# Antibody side chains against a helical face of RelE

The addiction module toxin RelE, from Pseudomonadota, poses a problem of mixed chemistry. On the helical face considered here, leucine, valine, tryptophan and proline lie among charged and polar side chains. An antibody Fv has to cover the nonpolar surface without stripping water from polar groups that it cannot pair.

Target sequence: MSPEAAGYAVSVTIRWSEYALRERVILWNQLSNTSPSAALNLNVSVERALRHLRCFPAMGRPHRAGNTRVLVPHKRYKLIYRLKENAVTILSLHNVSRPWPPRDYPFHD

Starting Fv: VH: QVQLVQSGAEVKKPGASVKVSCKAFGYSFLYDYIHWVRQAPGQGLEWVGWIIIYPGITNYAQKFQGRVTMTRDTSISTAYMELSRLRSDDTAVYYCARRRLFSIDMDIWGQGTMVTVSS VL: DIQMTQSPSSVSASVGDRVTIACRASESRTKFFNWYQQRPGKAPQLLIYAASSLQSGVPSRFSGSGSGTDFTLTINSLQPEDFATYYCQQLRFNSHTFGGGTKLEIK

Structure prediction before any mutation:
Amino acid sequence: MSPEAAGYAVSVTIRWSEYALRERVILWNQLSNTSPSAALNLNVSVERALRHLRCFPAMGRPHRAGNTRVLVPHKRYKLIYRLKENAVTILSLHNVSRPWPPRDYPFHD
Amino acid sequence: QVQLVQSGAEVKKPGASVKVSCKAFGYSFLYDYIHWVRQAPGQGLEWVGWIIIYPGITNYAQKFQGRVTMTRDTSISTAYMELSRLRSDDTAVYYCARRRLFSIDMDIWGQGTMVTVSS
Amino acid sequence: DIQMTQSPSSVSASVGDRVTIACRASESRTKFFNWYQQRPGKAPQLLIYAASSLQSGVPSRFSGSGSGTDFTLTINSLQPEDFATYYCQQLRFNSHTFGGGTKLEIK
Repeated sequence: MSPEAAGYAVSVTIRWSEYALRERVILWNQLSNTSPSAALNLNVSVERALRHLRCFPAMGRPHRAGNTRVLVPHKRYKLIYRLKENAVTILSLHNVSRPWPPRDYPFHD
Repeated sequence: QVQLVQSGAEVKKPGASVKVSCKAFGYSFLYDYIHWVRQAPGQGLEWVGWIIIYPGITNYAQKFQGRVTMTRDTSISTAYMELSRLRSDDTAVYYCARRRLFSIDMDIWGQGTMVTVSS
Repeated sequence: DIQMTQSPSSVSASVGDRVTIACRASESRTKFFNWYQQRPGKAPQLLIYAASSLQSGVPSRFSGSGSGTDFTLTINSLQPEDFATYYCQQLRFNSHTFGGGTKLEIK
């Protein structure tokens, strides 16, 4: 593969599924009301993980469902994402204590 | 440079509507709030509402529910605020301001749009 | 709803003075508190975010402090360009409240 031959560093597009974005908004609101410092720290961790994904989109551990991958940027939350060609779609900012995927996850977003 | 540029001043009669635009330059226009804040002459700042550009979620101050609509067009990096059934006390400078998702600061403000409602 | 009480509503001061502006929220809000400066005829500009963090390009004579319900903006050694109106702001997901403003005038 010639584009990846010499130190793979492809800047990919990252988008959030509507489901994942709503999860992140809800979590932000909950944390910012109870522990503003925790909300800010989680955001730093997530943004750092996104910066790494732009450079190394395949870095997450493969998950058994389809083309999904997992990063754990935070002790309580993991990023579930799909990598397809040169696009990363964040599917969930998921509580590590809960199984993925939820029964009713809208994989069609 | 990152900036927000607003549409020009408007003069309207009571009962009309106004639509103010706010165009973003120099950054990716998706994962942001655009806040709208107004300031009547000689008065303080009053929050009108926000829109999250993607997927278009809005939140309006109670005072403006039913009269304000916030929209966007991501293909031209532009947010809009439309205020209907205008009255003289809607006369104000209307600002748009960016807040990146999951931050707390409105770091970039538009230049403001004067809307005058005269009977 | 959170009530925001900003005081004083105006203050008259001289170049070189130290000025303190206070803002009180009706509920405790750690770090979700910002300060803005507005010069006449201009848009507001962010000075302080997260109660005490200086925005890039803001002179070090500005400082913010406080936690819980009581927050202050301090300007050490006023300069001519500091005569403006100052607003505090509190953020919540469903509501955003500005203080009433403090007009800082030259004596």

All structures and binding outcomes here come from computation, not measurement. Numbering runs sequentially along each chain instead of following an antibody scheme. Binder residues are labelled heavy or light, and all others belong to RelE. Each variant is built on the current lead, initially the starting Fv.

## 1. Heavy P55H

Heavy Pro55, in CDR-H2, rests against Glu18. The mutation P55H is classed as neutral for predicted affinity and is not kept. The histidine only grazes Val25, so it seems to exchange one modest contact for another.

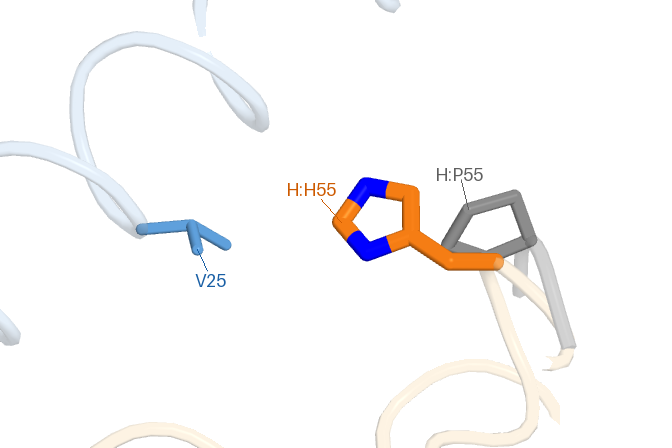
Heavy P55H near Val25, with the old binder laid onto the new pose, the old side chain in gray, the new one in orange and the target in blue. Each close-up shows one of several predicted models, with close polar atoms joined by dashes; a bond that most other predictions lack is treated as absent in the text.

## 2. Light F32L

Light Phe32, in CDR-L1, lies across Trp28, Ser32 and Pro36. The F32L variant is predicted to bind about as strongly as the current lead, which stays. Leucine retains only Pro36, and the pose shifts: heavy Tyr33 packs against Trp28 and hydrogen-bonds to it, while heavy Phe102 leaves Leu21 and Val25. These gains and losses may cancel.

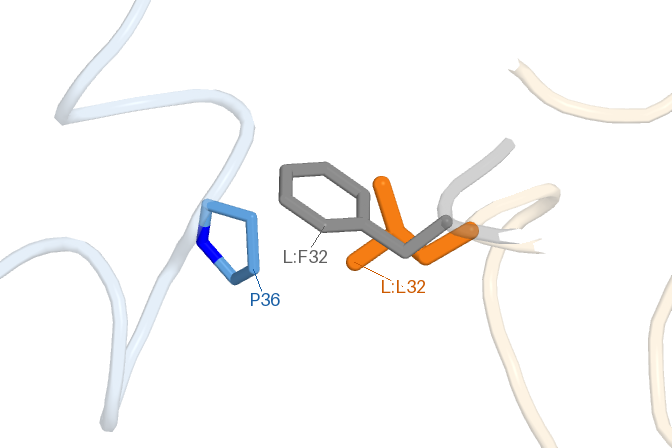
Light F32L beside Pro36, with the old binder laid onto the new pose.

## 3. Heavy I57T

Heavy Ile57, in CDR-H2, contacts Arg22. With I57T, predicted binding holds steady, and the lead is unchanged. Threonine makes no lasting contact, and heavy Tyr31 loses its hydrogen bond to the Trp16 backbone. Neither lost interaction appears to contribute much.

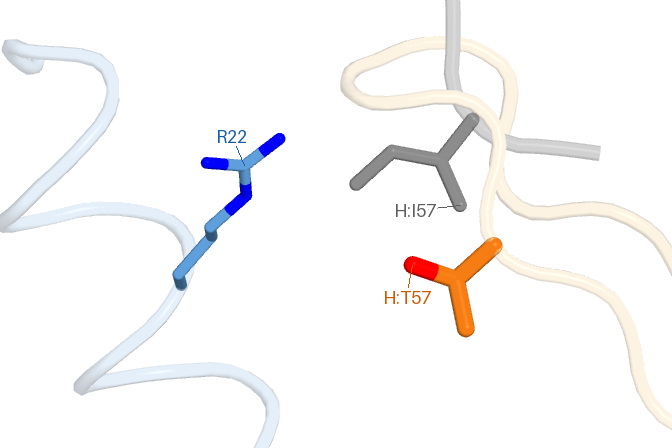
Heavy I57T and the target's Arg22.

## 4. Heavy Y31V

Heavy Tyr31, in CDR-H1, leans on Arg15 and Trp16 and hydrogen-bonds to the Trp16 backbone. Upon Y31V, the complex is predicted to form less readily, so tyrosine stays. No reliable pose emerges to explain the loss. Since the hydrogen bond looks dispensable, valine's short reach is a more plausible cause than its lack of a hydroxyl.

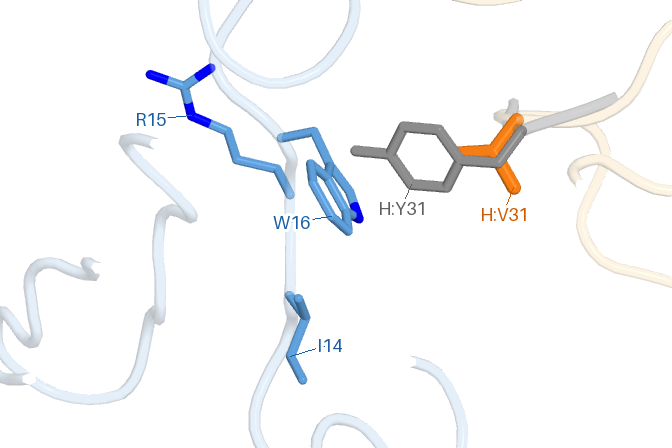
Heavy Y31V laid onto the earlier design's pose, near Ile14, Arg15 and Trp16.

## 5. Heavy F102Y

Heavy Phe102, in CDR-H3, sits among Leu21, Arg24, Val25 and Trp28, and its backbone hydrogen-bonds to Asn43. Against the current lead, F102Y is predicted to give a poorer binder and is dropped. The variant cannot be placed with confidence. One possibility is that the added hydroxyl finds neither room nor a partner in these largely nonpolar surroundings.

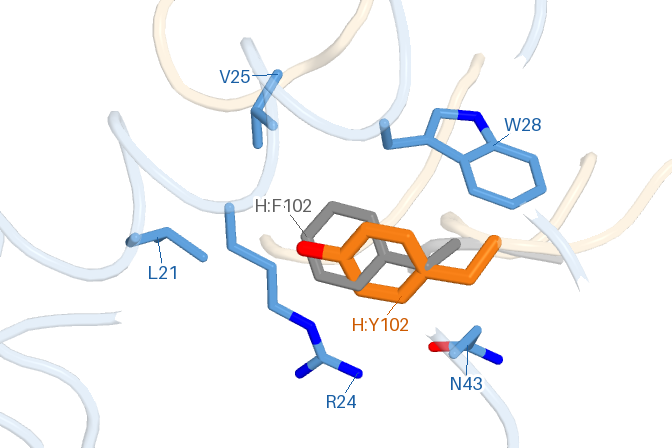
Heavy F102Y among Leu21, Arg24, Val25, Trp28 and Asn43.

## 6. Heavy Y54W/F102W with light F93W

Tryptophan replaces heavy Tyr54 (CDR-H2), which touches Leu21, heavy Phe102, which spans Leu21 to Trp28, and light Phe93 (CDR-L3), which touches Asn29. With all three in place, RelE is expected to be engaged less well than by the current lead, and none is kept. The pose is uncertain. Extra bulk may be responsible, but this variant cannot show at which position.

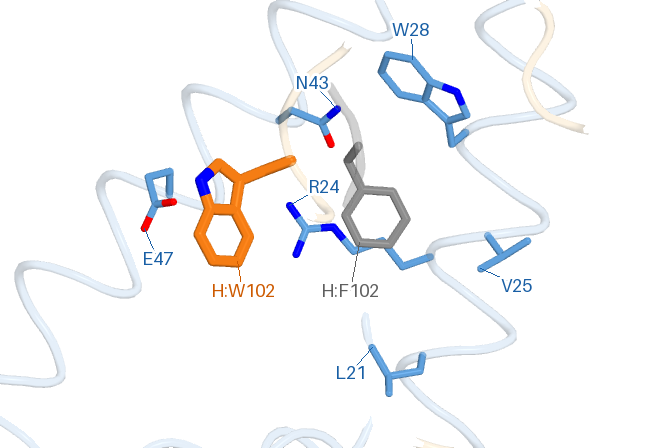
Heavy F102W with Leu21, Arg24, Val25, Trp28, Asn43 and Glu47.

## 7. Light K31L

Light Lys31, in CDR-L1, just brushes Leu40. K31L is classed as affinity-neutral in the prediction and is not carried forward. Leucine makes only glancing contact with Pro36, while heavy Phe102 leaves Leu21 and trades its Asn43 hydrogen bond for packing. Light position 31 seems too peripheral for this loss of charge to matter.

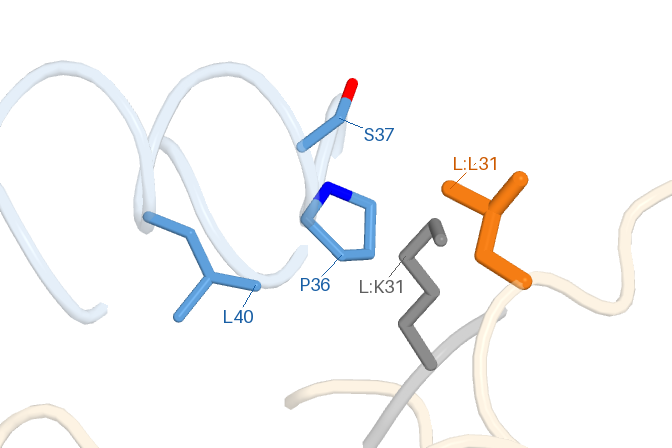
Light K31L near Pro36, Ser37 and Leu40.

## 8. Light T30S

Light Thr30, also in CDR-L1, scarcely reaches Pro36. The T30S variant is predicted to bind more strongly and becomes the current lead. Serine settles against Pro36. Removing threonine's methyl group probably lets the loop approach more closely while keeping a hydroxyl.

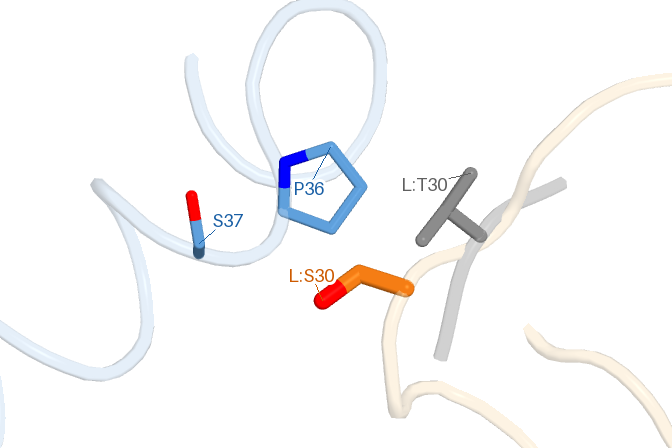
Light T30S beside Pro36 and Ser37.

## 9. Heavy F102W

F102W now appears alone, enlarging the heavy-chain ring that contacts Leu21, Arg24, Val25 and Trp28. Predicted binding deteriorates sharply, and phenylalanine stays. There is no dependable pose to inspect, but the indole is plausibly too large for the site. This mutation could account for the loss in variant 6, although that does not clear the other two.

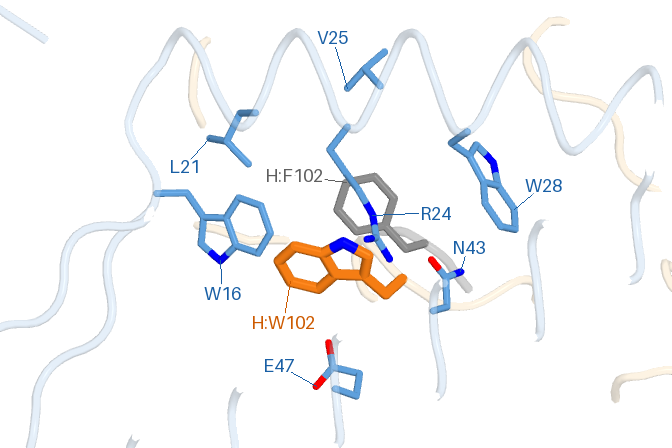
Heavy F102W with surrounding target residues, including Leu21, Arg24, Val25 and Trp28.

## 10. Heavy P55F

In the current lead, heavy Pro55 touches Glu18 and Arg22. Upon P55F, the complex is predicted to form far more readily, and this variant takes the lead.

The new ring lies against Leu21 and Arg22. Heavy Tyr33 gains a hydrogen bond to Asn29, heavy Leu101 replaces heavy Ile52 on Val25, and heavy Tyr31 loses its bond to the Trp16 backbone. A phenyl ring probably covers the leucine and the arginine's aliphatic stem in a way that the smaller, more polar histidine does not.

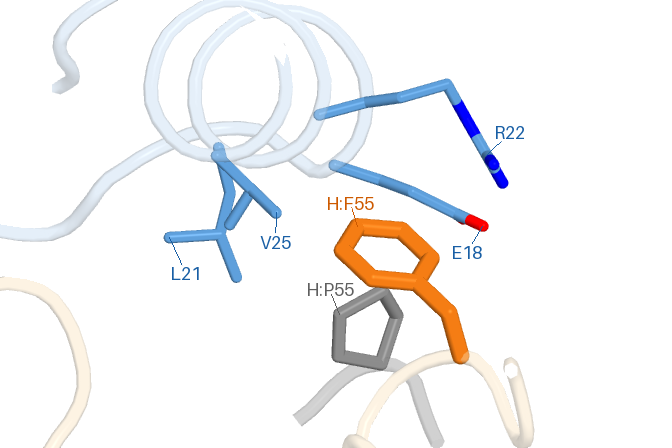
Heavy P55F with Glu18, Leu21, Arg22 and Val25.

## 11. Light S30I

Light Ser30 now only skims Pro36 and Ser37. Against the current lead, S30I is predicted to leave a poorer binder, so serine remains. Isoleucine finds no stable contact and the pose moves, breaking the bond from heavy Tyr33 to Asn29 and the packing of light Arg92 on Asn33. Together with threonine, it suggests that β-branched side chains fit badly here.

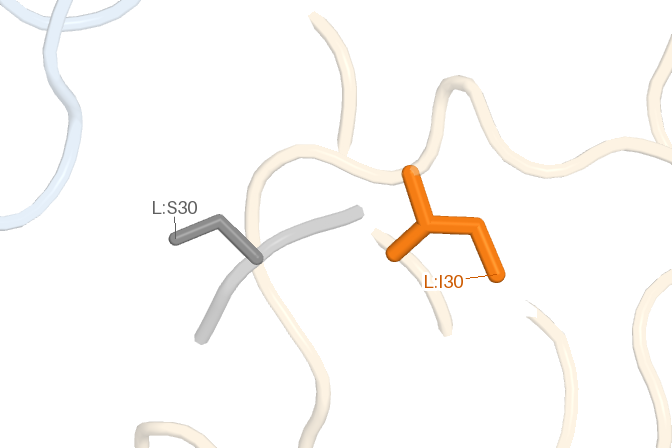
Light S30I, with the old binder laid onto the new pose and no target residue near enough to draw.

## 12. Heavy Y54K

Heavy Tyr54 rests on Glu18 and Leu21. With Y54K in place, RelE is expected to be engaged about as well as by the current lead, which is retained. Lysine gives up Leu21 but stays against Glu18 and forms a salt bridge with it. The charge pair seems to repay the lost packing and no more.

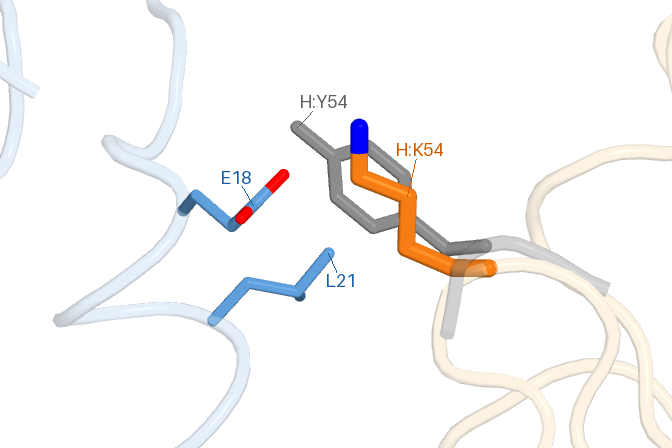
Heavy Y54K beside Glu18 and Leu21.

## 13. Heavy F102V

Heavy F102V removes the ring that contacts Leu21, Arg24, Val25 and Trp28. Its predicted classification is strongly affinity-reducing, and it is rejected. Valine keeps Arg24, Trp28 and the backbone hydrogen bond to Asn43 but misses Leu21 and Val25, and contacts elsewhere with Asn29 and Asn33 fall away. With smaller, larger and more polar replacements all losing, the site appears closely matched to phenylalanine.

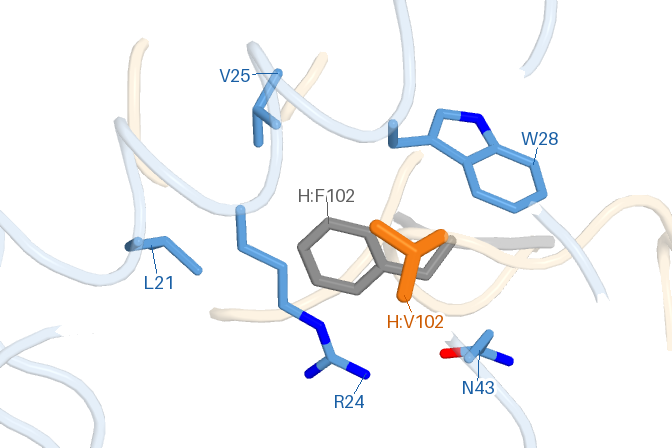
Heavy F102V among Leu21, Arg24, Val25, Trp28 and Asn43.

## 14. Heavy Y31M/F55K with light S30T

Heavy Tyr31 now touches Leu21, heavy Phe55 covers Leu21 and Arg22, and light Ser30 lies at the edge of Pro36 and Ser37. The variant replacing all three is predicted to bind far more weakly than the current lead and is set aside.

Methionine keeps Leu21, threonine grazes Pro36, and lysine leaves Leu21 and Arg22 for a salt bridge with Glu18. The bond from heavy Tyr33 to Asn29 also goes. Giving up two earlier gains is a likely cause, though their shares cannot be separated.

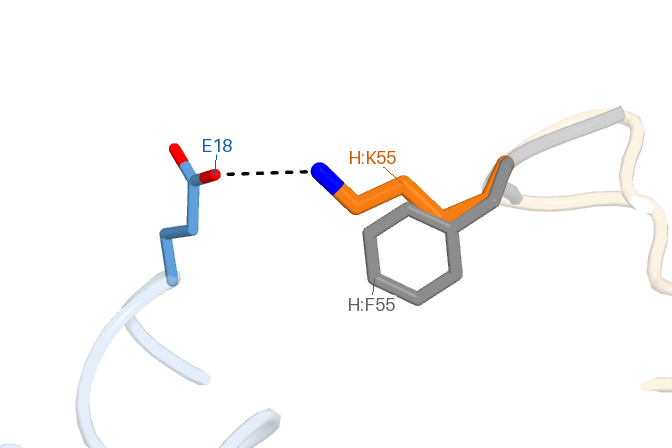
Heavy F55K near Glu18, with the old binder laid onto the new pose.

## 15. Heavy L101F with light R29I/F93A

Heavy Leu101 (CDR-H3) contacts Val25, and light Arg29 (CDR-L1) brushes Ser32 and Pro36. Light Phe93 rests on Asn29, with its backbone hydrogen-bonded to Asn33. With the three mutations, predicted binding improves, and all pass into the current lead.

Heavy Phe101 reaches both Leu21 and Val25, whereas light Ile29 and light Ala93 only skim Pro36 and Asn33, respectively. Heavy Tyr33 gains packing on Asn29, and light Arg92 on Pro36. Heavy Phe102 loses its Asn43 bond, and heavy Ile104 leaves Trp28. Broader nonpolar coverage may explain the gain, but no single mutation can be credited.

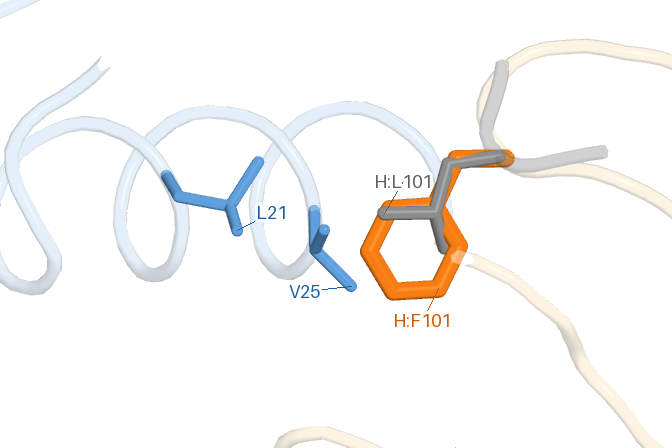
Heavy L101F beside Leu21 and Val25.

## 16. Light R92Y

Light Arg92, in CDR-L3, lies along Asn33 and Pro36 and hydrogen-bonds to the Asn33 backbone. Upon R92Y, the modelled complex forms less readily, so arginine stays. Tyrosine preserves these interactions, and light Asn94 adds a hydrogen bond to Asn33. The contacts do not explain the loss.

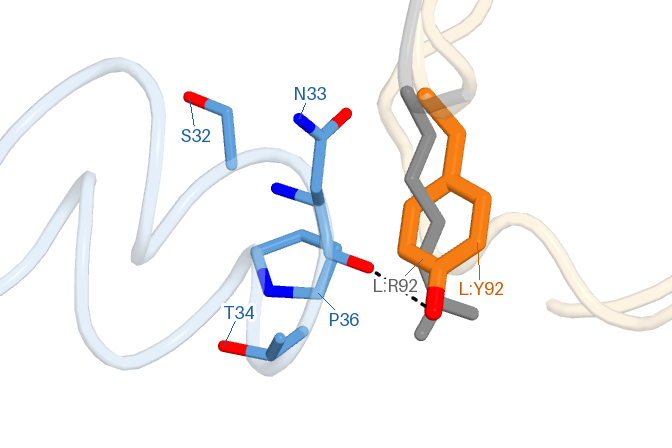
Light R92Y with Ser32, Asn33, Thr34 and Pro36.

## 17. Heavy F55Y

Heavy F55Y adds a hydroxyl to the ring covering Leu21 and Arg22. Against the current lead, it is predicted to give a far poorer binder and is not kept.

Tyrosine retains that packing, adds Glu18, and hydrogen-bonds to the backbones of Glu18 and Arg22. Heavy Phe102 regains its Asn43 bond, while heavy Tyr33 loses its packing on Asn29. These contacts hardly account for so large a drop. Removing water from the hydroxyl may cost more than bonds to an already paired helical backbone return.

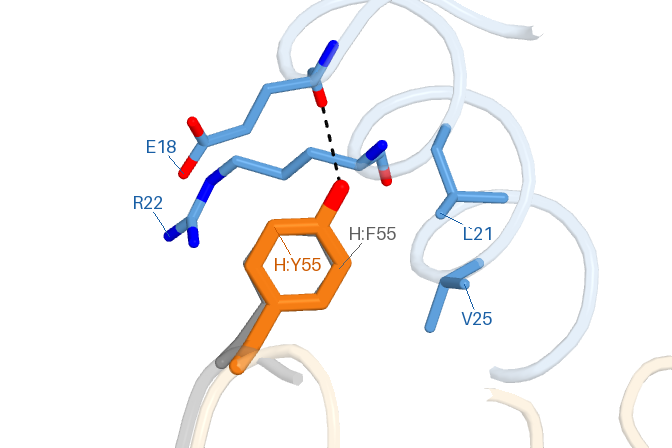
Heavy F55Y with Glu18, Leu21, Arg22 and Val25.

## What RelE asks of a binder

The best design is variant 15, which carries heavy P55F/L101F and light R29I/T30S/F93A. It is predicted to bind far better than the starting Fv, and its interface is modelled with confidence.

Final Fv: VH: QVQLVQSGAEVKKPGASVKVSCKAFGYSFLYDYIHWVRQAPGQGLEWVGWIIIYFGITNYAQKFQGRVTMTRDTSISTAYMELSRLRSDDTAVYYCARRRFFSIDMDIWGQGTMVTVSS VL: DIQMTQSPSSVSASVGDRVTIACRASESISKFFNWYQQRPGKAPQLLIYAASSLQSGVPSRFSGSGSGTDFTLTINSLQPEDFATYYCQQLRANSHTFGGGTKLEIK

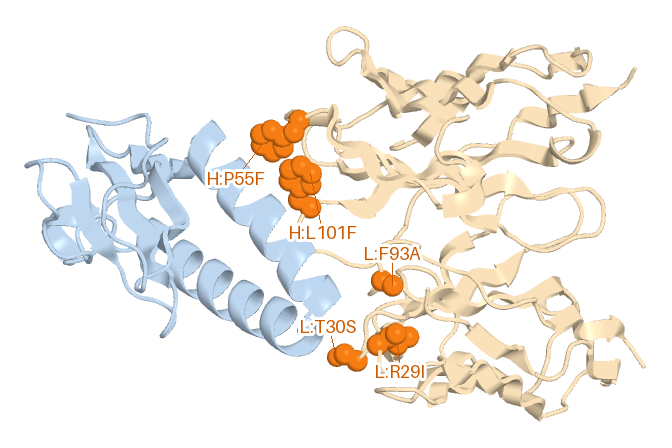
The whole final complex, with RelE in pale blue, the binder in pale orange and side chains that differ from the start as orange spheres.

The predictions favor nonpolar aromatic cover over Leu21, Val25 and Trp28. Phenylalanine is the preferred residue of those tried at heavy 102, which touches all three and Arg24, and at heavy 55, which lies on Leu21 and Arg22. Heavy Phe101 extends this cover, though its support comes only from a combined variant. Heavy Tyr31, heavy Ile52 and heavy Tyr54 surround the patch, and heavy Tyr33 hydrogen-bonds to Asn29, a role not tested directly.

Near Pro36, the predictions favor a small, unbranched residue at light 30, where serine finally contacts Pro36 and hydrogen-bonds to Ser37. They also prefer arginine to tyrosine at light 92. Heavy positions 54 and 57 and light positions 31 and 32 each tolerate the single mutation tried there.

The changes to avoid are a hydroxyl on heavy Phe55 or heavy Phe102, a larger or smaller residue at heavy 102, valine at heavy 31, and β-branching at light 30. Variants that add a salt bridge to Glu18 bring no predicted gain, and extra hydrogen bonds can accompany a loss. On this face, the predictions favor close nonpolar fit over added polar contacts.